Antibody Fv design against a Synechococcus DUF2513 protein

The target was a DUF2513 domain-containing protein from an unclassified Synechococcus, possibly a single domain of it.

Target sequence: MFSDPFIDEQFIRKLLRDINERRNDLPLHDRKIWPDAPDKILDHLQIIIDHNLIEGALIPFRGERTICIDKITWQGEEVLNRSS

Starting Fv: VH: QVQLTESGPGLVAPSQSLSITCTVSGFSRKINNDHWVRQPPGKGLEWLVVIDFEDEESYNSALKSRLSISKDNSKSQVFLKMNSLQTDDTAMYYCAREAANVYWGQGTTLTVSS VL: DIELTQSPATLSVTPGDSVSLSCRASQSVGNLLHWYQQKSHESPRLLIKYASQLASGIPSRFSGSGSGTDFTLSINSVETEDFGMYFCQQVHEYPYTFGGGTKLEIK

Predicted complex (target, then binder):
Amino acid sequence: MFSDPFIDEQFIRKLLRDINERRNDLPLHDRKIWPDAPDKILDHLQIIIDHNLIEGALIPFRGERTICIDKITWQGEEVLNRSS
Amino acid sequence: QVQLTESGPGLVAPSQSLSITCTVSGFSRKINNDHWVRQPPGKGLEWLVVIDFEDEESYNSALKSRLSISKDNSKSQVFLKMNSLQTDDTAMYYCAREAANVYWGQGTTLTVSS
Amino acid sequence: DIELTQSPATLSVTPGDSVSLSCRASQSVGNLLHWYQQKSHESPRLLIKYASQLASGIPSRFSGSGSGTDFTLSINSVETEDFGMYFCQQVHEYPYTFGGGTKLEIK
Repeated sequence: MFSDPFIDEQFIRKLLRDINERRNDLPLHDRKIWPDAPDKILDHLQIIIDHNLIEGALIPFRGERTICIDKITWQGEEVLNRSS
Repeated sequence: QVQLTESGPGLVAPSQSLSITCTVSGFSRKINNDHWVRQPPGKGLEWLVVIDFEDEESYNSALKSRLSISKDNSKSQVFLKMNSLQTDDTAMYYCAREAANVYWGQGTTLTVSS
Repeated sequence: DIELTQSPATLSVTPGDSVSLSCRASQSVGNLLHWYQQKSHESPRLLIKYASQLASGIPSRFSGSGSGTDFTLSINSVETEDFGMYFCQQVHEYPYTFGGGTKLEIK
């Protein structure tokens, strides 16, 4: 899935599942899904964006780092649905 | 293509008010922050105000008593109002849309002169 | 407010030179720093977003590095169209603030 062996794929999948549970409410910013949104979550959301698993962006909001999530991409749905 | 266009009065007398309109086209996303920034001739950029994607407003504290921002989503427009204009308010006024990218308008010149 | 100090104020170079411009923040802004180019009578042009990400349509001779308080914009092999003003902007907290700029001019 990822070429970097230090990427935590299980955590990526957890975050995608969390987003998918709120799919019908998108677009949302990170703290609507994870109220405390620690740096670990924000960093992994950036990895998800960089790998085109969601459409989203870092948008500074009220003086804090904020990831806004627009939709889950086709590639993100493949990760979620894992039919083999 | 995203395009921002400012429209304002150009020349105003001291003590009068400024109203500038930013019209946005080609933008398809729902989440963005909209900012106003000014630049006096030959000088640096000064941030004025934002209206964020939850419609909260934040102001440059030095100018807060004279500024207001509003928007009309149905027309894709953002408005700046500035009261009690003085000659040192002479500047280029820009709108900027902060989203995945940052988009700037071409600016509109305000000259405050007797 | 977060103060951004740019240095040098002016860089005089010959096309083909490589240069680095400095931006120092009065407190940490993480990676929430942008670089802009501004030519005479034009609006700012986003070059680098979030310290190191090349903006869409910007030539690869531009690059950014740094985090926290110390940031660098690099131009590898300056071209004649690169002369103008360069500003950093922090987007870590309101009020957003800009550096005073570095003027890149022909030697």

The site centered on the strand residues Gly56 to Phe61, the Arg62–Gly63 loop, and the strand residues Glu64, Arg65, Cys68 and Asp70. Beside them lay the Pro27–His29 loop and the helical Lys32.

Binder residues always carry VH or VL, and unprefixed residues are the target's. Numbering is sequential along each chain. Structures were generated by a model, and all effects on binding were predicted from them rather than measured.

1. VH E54L replaced a CDR-H2 glutamate that formed salt bridges with Lys32 and Arg62, hydrogen-bonded to His29 and lay against Phe61. The mutant was predicted to bind worse than the starting design, which remained the incumbent. It could not be placed reliably on the target, but leucine presumably suited this basic patch poorly, offering neither charge nor a hydrogen-bonding side chain.

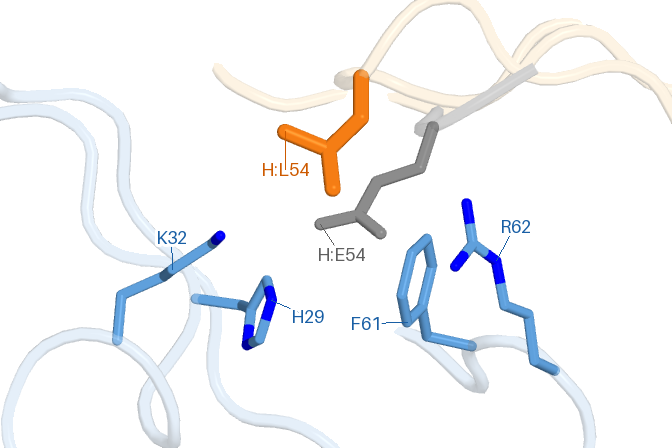
VH E54L, with the old side chain gray, the new one orange, and target His29, Lys32, Phe61 and Arg62 blue. The close-ups each come from a single predicted structure, whose polar contacts are dashed; the text counts only contacts that most of the models share.

2. VL Y50F removed the hydroxyl from a CDR-L2 tyrosine that hydrogen-bonded to the Leu58 backbone and rested on Leu58 and Pro60. Predicted binding strength was higher, and this mutant became the incumbent. Phenylalanine kept both packing contacts and added Ile59 and Arg65, while VH Phe53 also reached Ile59. Giving up the hydrogen bond may have let the ring settle more fully onto the nonpolar strand.

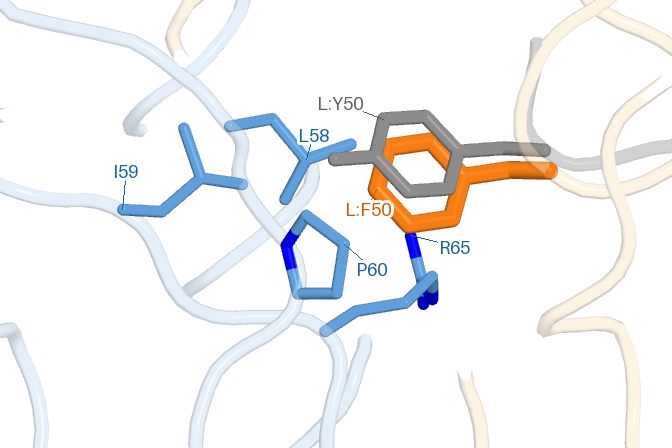
VL Y50F beside Leu58, Ile59, Pro60 and Arg65, with the old binder laid onto the new pose.

3. VL F50W enlarged the ring that now covered Leu58, Ile59, Pro60 and Arg65. The computed effect on binding was unfavorable. Tryptophan held the first three contacts but lost Arg65, suggesting that ring shape mattered more than added hydrophobic area.

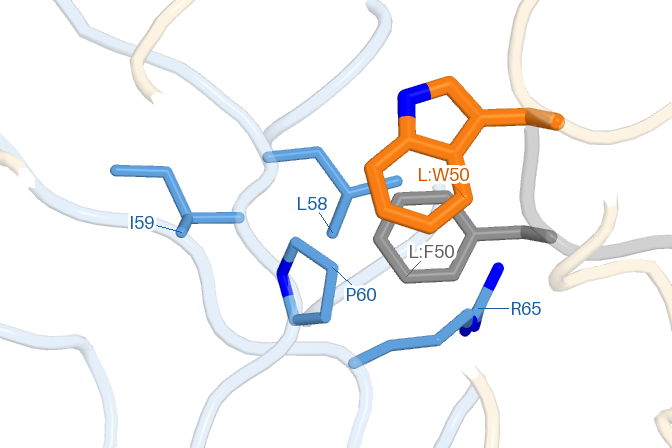
VL F50W with Leu58, Ile59, Pro60 and Arg65.

4. VH I31L + VH F53L changed a CDR-H1 isoleucine touching Pro27 and Cys68, and a CDR-H2 phenylalanine touching His29, Ile59, Phe61 and Cys68. The pair was a predicted improvement and was carried forward. VH Leu31 added Leu28 and His29, while VH Leu53 kept only His29 and Phe61. VH Lys30 gained packing against Asp70, as did VH Glu54 against His29. The two leucines may have shared this surface more comfortably, though neither was tested alone.

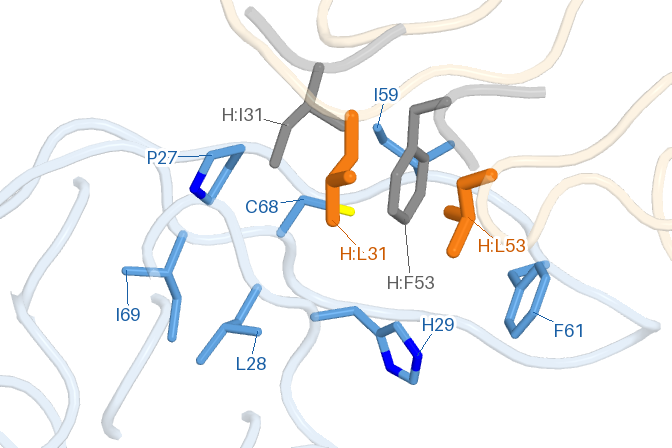
VH I31L + VH F53L among Pro27, Leu28, His29, Ile59, Phe61 and Cys68.

5. VH S28T + VH R29H + VH L53F + VL F50Y combined two CDR-H1 edits with two reversions. VH Ser28 had no stable partner, and VH Arg29 touched Pro27 and hydrogen-bonded to the Leu26 backbone. VH Leu53 and VL Phe50 packed as described above. The modelled effect was strongly unfavorable. VH Thr28 stayed unengaged, VH His29 bonded to Asp70, and both restored aromatics resumed earlier contacts, but VH Glu54 lost its Arg62 salt bridge. That loss and the reversions were plausible contributors.

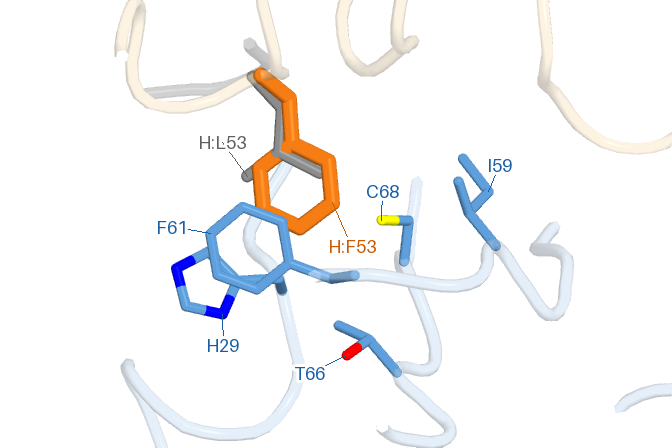
VH L53F with His29, Ile59, Phe61 and Cys68.

6. VH R29N + VL L32G + VL F50V + VL V91I altered the arginine at Pro27, a leucine grazing Gly63 and Arg65, the ring over Leu58–Pro60, and a valine on Pro60. With these edits, the Fv became a much weaker predicted binder. The pose moved, VH Asn29 bonded to the Asp25 backbone, and VL Ile91 retained Pro60. VL Gly32 had no lasting contact and VL Val50 only brushed Leu58, so lost VL packing was a likely cause.

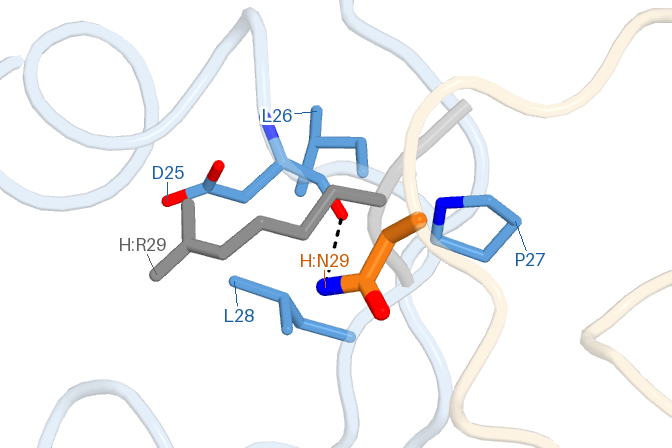
VH R29N near Asp25, Leu26 and Pro27, with the old binder laid onto the new pose.

7. VH L31Q + VH E98D replaced the leucine against Pro27, Leu28, His29 and Cys68, and shortened a CDR-H3 glutamate lying on Pro60. The mutant was expected to bind worse than the incumbent. VH Asp98 touched Ile59 and Pro60, but VH Gln31 found no steady partner. A polar amide probably served that largely nonpolar patch poorly, although the two effects could not be separated.

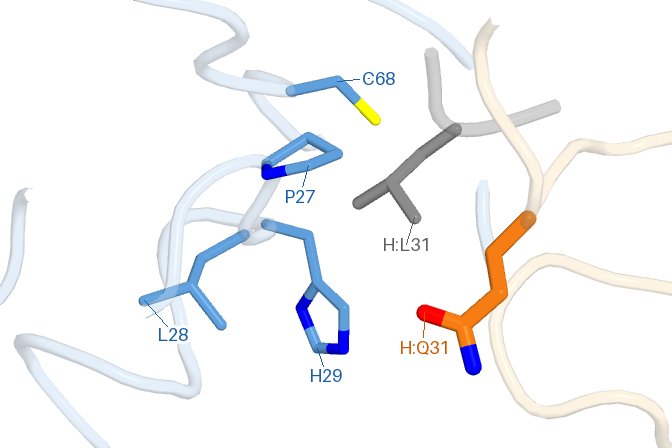
VH L31Q with Pro27, Leu28, His29 and Cys68.

8. VH D52K + VH L53R + VH E56D + VH A99R introduced three basic side chains. VH Asp52 had touched Phe61 and paired with Arg62, VH Leu53 had met His29 and Phe61, VH Glu56 had leaned on Arg62, and VH Ala99 had skimmed Leu58 and Ile59. Computed binding strength fell far below the incumbent's. No dependable pose emerged, but repulsion near Arg62 and Lys32 was a reasonable suspicion.

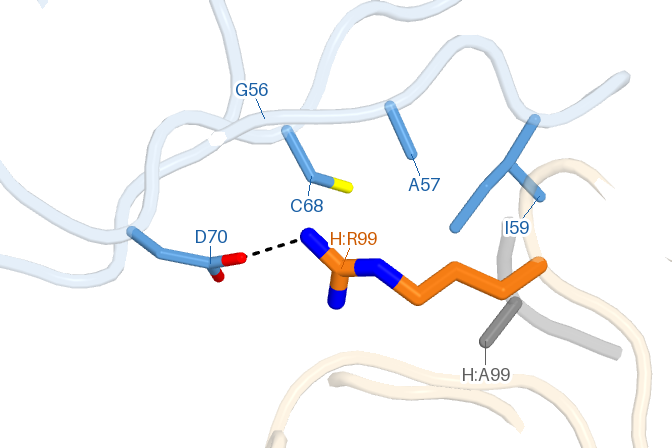
VH A99R near Gly56, Ala57, Ile59, Cys68 and Asp70.

9. VH E98N put a shorter, neutral amide in place of the glutamate on Pro60. It was a predicted setback. Asparagine still touched Pro60, and VH Arg29 even gained a salt bridge to Asp70, so the contacts did not explain the result.

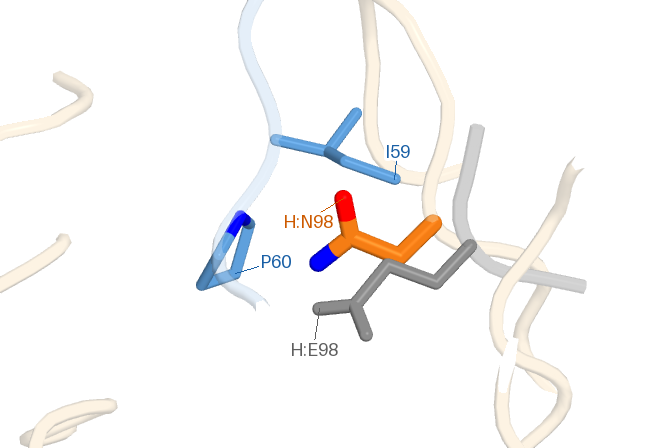
VH E98N beside Ile59 and Pro60.

10. VH D52G + VL F50S removed the aspartate engaging Phe61 and Arg62, along with the ring spanning Leu58–Pro60 and Arg65. The predicted effect was highly unfavorable for binding. Neither replacement held a contact, the Fv shifted, and VL Val91 left Pro60. Losing a charge pair and a hydrophobic anchor together probably unseated the binder.

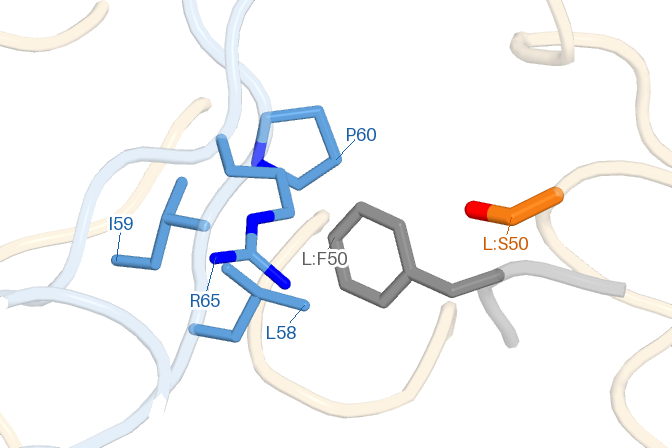
VL F50S with Leu58, Ile59, Pro60 and Arg65.

11. VH R29H + VH L53F + VL N31D + VL F50Y revisited three edits from mutant 5, at side chains touching Pro27, Phe61 and Pro60, and changed a CDR-L1 asparagine that scarcely reached Arg65. The Fv became a far weaker binder in the model. VL Asp31 formed a salt bridge with Arg65, VH His29 kept the arginine's contacts, and the aromatics behaved as in mutant 5. The reversions may have outweighed any benefit from the new bridge.

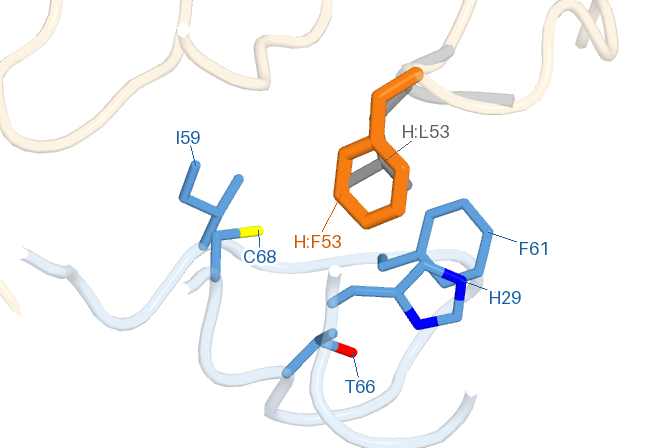
VH L53F amid His29, Ile59, Phe61, Thr66 and Cys68.

12. VH R29H + VH L53A + VH E98T + VL V91M changed the arginine at Leu26 and Pro27, the leucine on His29 and Phe61, and two residues against Pro60. This mutant was predicted to bind much worse. VH His29 bonded to Asp70, and VH Thr98 and VL Met91 both kept Pro60, but VH Ala53 hardly reached its partners. Alanine was probably too small, and replacing VH Glu98 may have added to the cost.

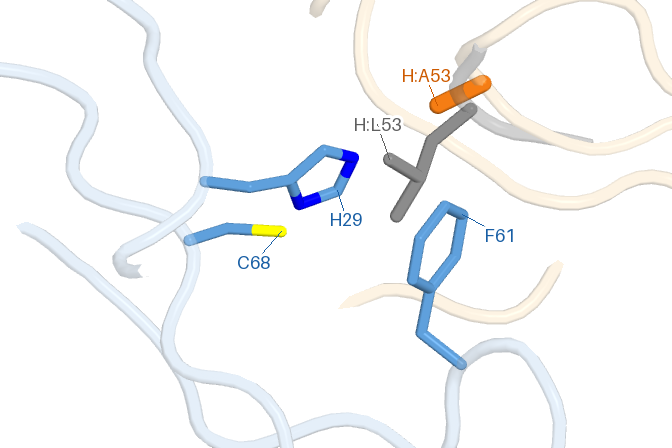
VH L53A with His29, Phe61 and Cys68.

13. VH N33V + VH E98W replaced a CDR-H1 asparagine hydrogen-bonded to the Pro60 backbone and the glutamate resting on the same proline. Modelled binding strength was lower than the incumbent's. VH Val33 touched Ile59 and VH Trp98 touched Pro60, but the backbone bond disappeared, as did the bridge from VH Glu54 to Arg62. A new bridge from VH Arg29 to Asp70 apparently did not compensate.

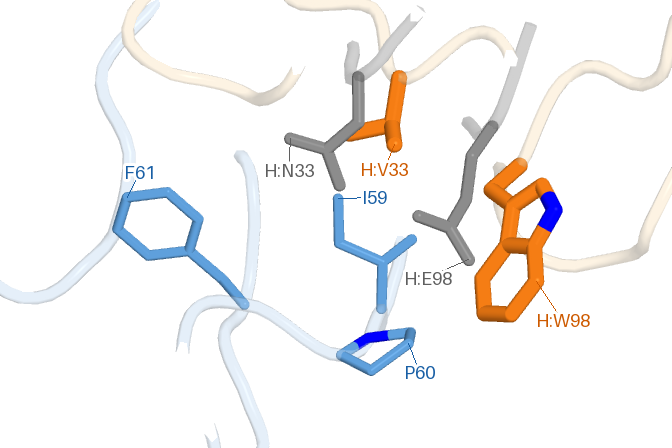
VH N33V + VH E98W beside Ile59, Pro60 and Phe61.

14. VH L31M + VH E98I + VH A99F + VL F50M changed the leucine on Pro27–His29 and Cys68, the glutamate on Pro60, the alanine near Leu58 and Ile59, and the ring on Leu58–Pro60 and Arg65. It was computed to be a large setback. VH Met31 lost Cys68, VL Met50 lost Leu58 and Arg65, and the new CDR-H3 residues made only glancing contacts. VH Asn33 also lost its bond to Pro60. Hydrophobicity seemed no substitute for fit.

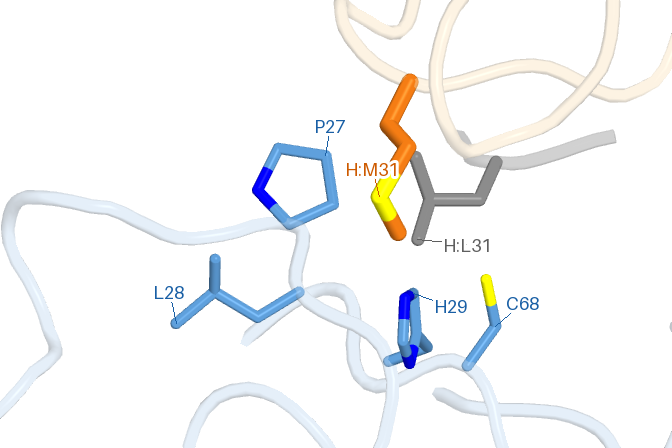
VH L31M with Pro27, Leu28, His29 and Cys68.

15. VH R29H + VH A100D + VL N31D + VL H92I changed the arginine at Leu26 and Pro27, plus three residues that lightly touched Ala57, Arg65 and Gly63, respectively. The predicted effect was favorable, and this mutant became the incumbent. VH His29 met Gly56 and hydrogen-bonded to Asp70, VL Asp31 paired with Arg65, and VL Ile92 packed against Gly63. VH Asp100 remained marginal, while VH Lys30 gained a backbone hydrogen bond with Asp70. Fuller engagement of the site's edges probably helped, but no edit was isolated, and two had also appeared in mutant 11.

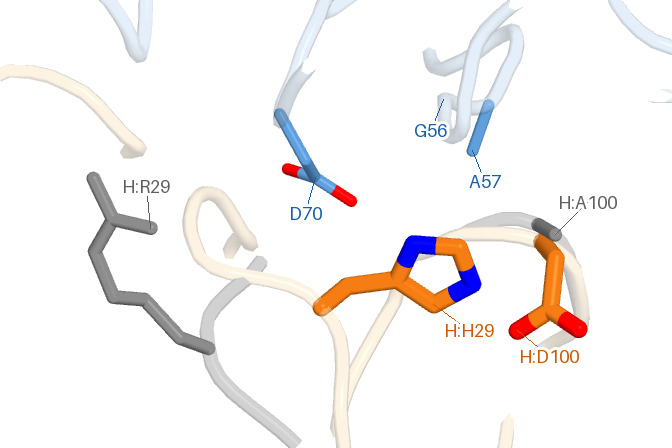
VH R29H + VH A100D near Gly56, Ala57 and Asp70, with the old binder laid onto the new pose.

Mutant 15 was the best design overall, with a confidently modelled interface and far better predicted binding than the start. It carried VH R29H + VH I31L + VH F53L + VH A100D + VL N31D + VL Y50F + VL H92I.

Final Fv: VH: QVQLTESGPGLVAPSQSLSITCTVSGFSHKLNNDHWVRQPPGKGLEWLVVIDLEDEESYNSALKSRLSISKDNSKSQVFLKMNSLQTDDTAMYYCAREADNVYWGQGTTLTVSS VL: DIELTQSPATLSVTPGDSVSLSCRASQSVGDLLHWYQQKSHESPRLLIKFASQLASGIPSRFSGSGSGTDFTLSINSVETEDFGMYFCQQVIEYPYTFGGGTKLEIK

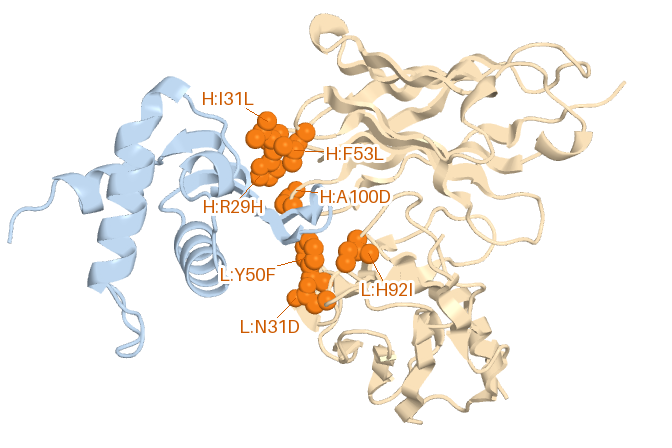
The final complex, with the target pale blue, the binder pale orange, and side chains that differ from the start as orange spheres.

The predictions favored closely fitted nonpolar side chains flanked by complementary charges. The clearest preferences, each supported by single edits, were VL Phe50 over tyrosine or tryptophan on Leu58–Pro60, VH Glu54 over leucine at Lys32 and Arg62, and VH Glu98 over asparagine at Pro60.

Combined edits gave less direct support for VH Leu31 on the Pro27 loop, VH Leu53 against His29 and Phe61, VH Asp52 at Arg62, and VH Asn33 on the Pro60 backbone. At the edges, VH His29, VL Asp31 and VL Ile92 were favored as a group, together with VH Asp100. The predictions argued against combinations that made CDR-H2 basic, put a polar residue at VH 31, or left small side chains at VL 50 or VH 53.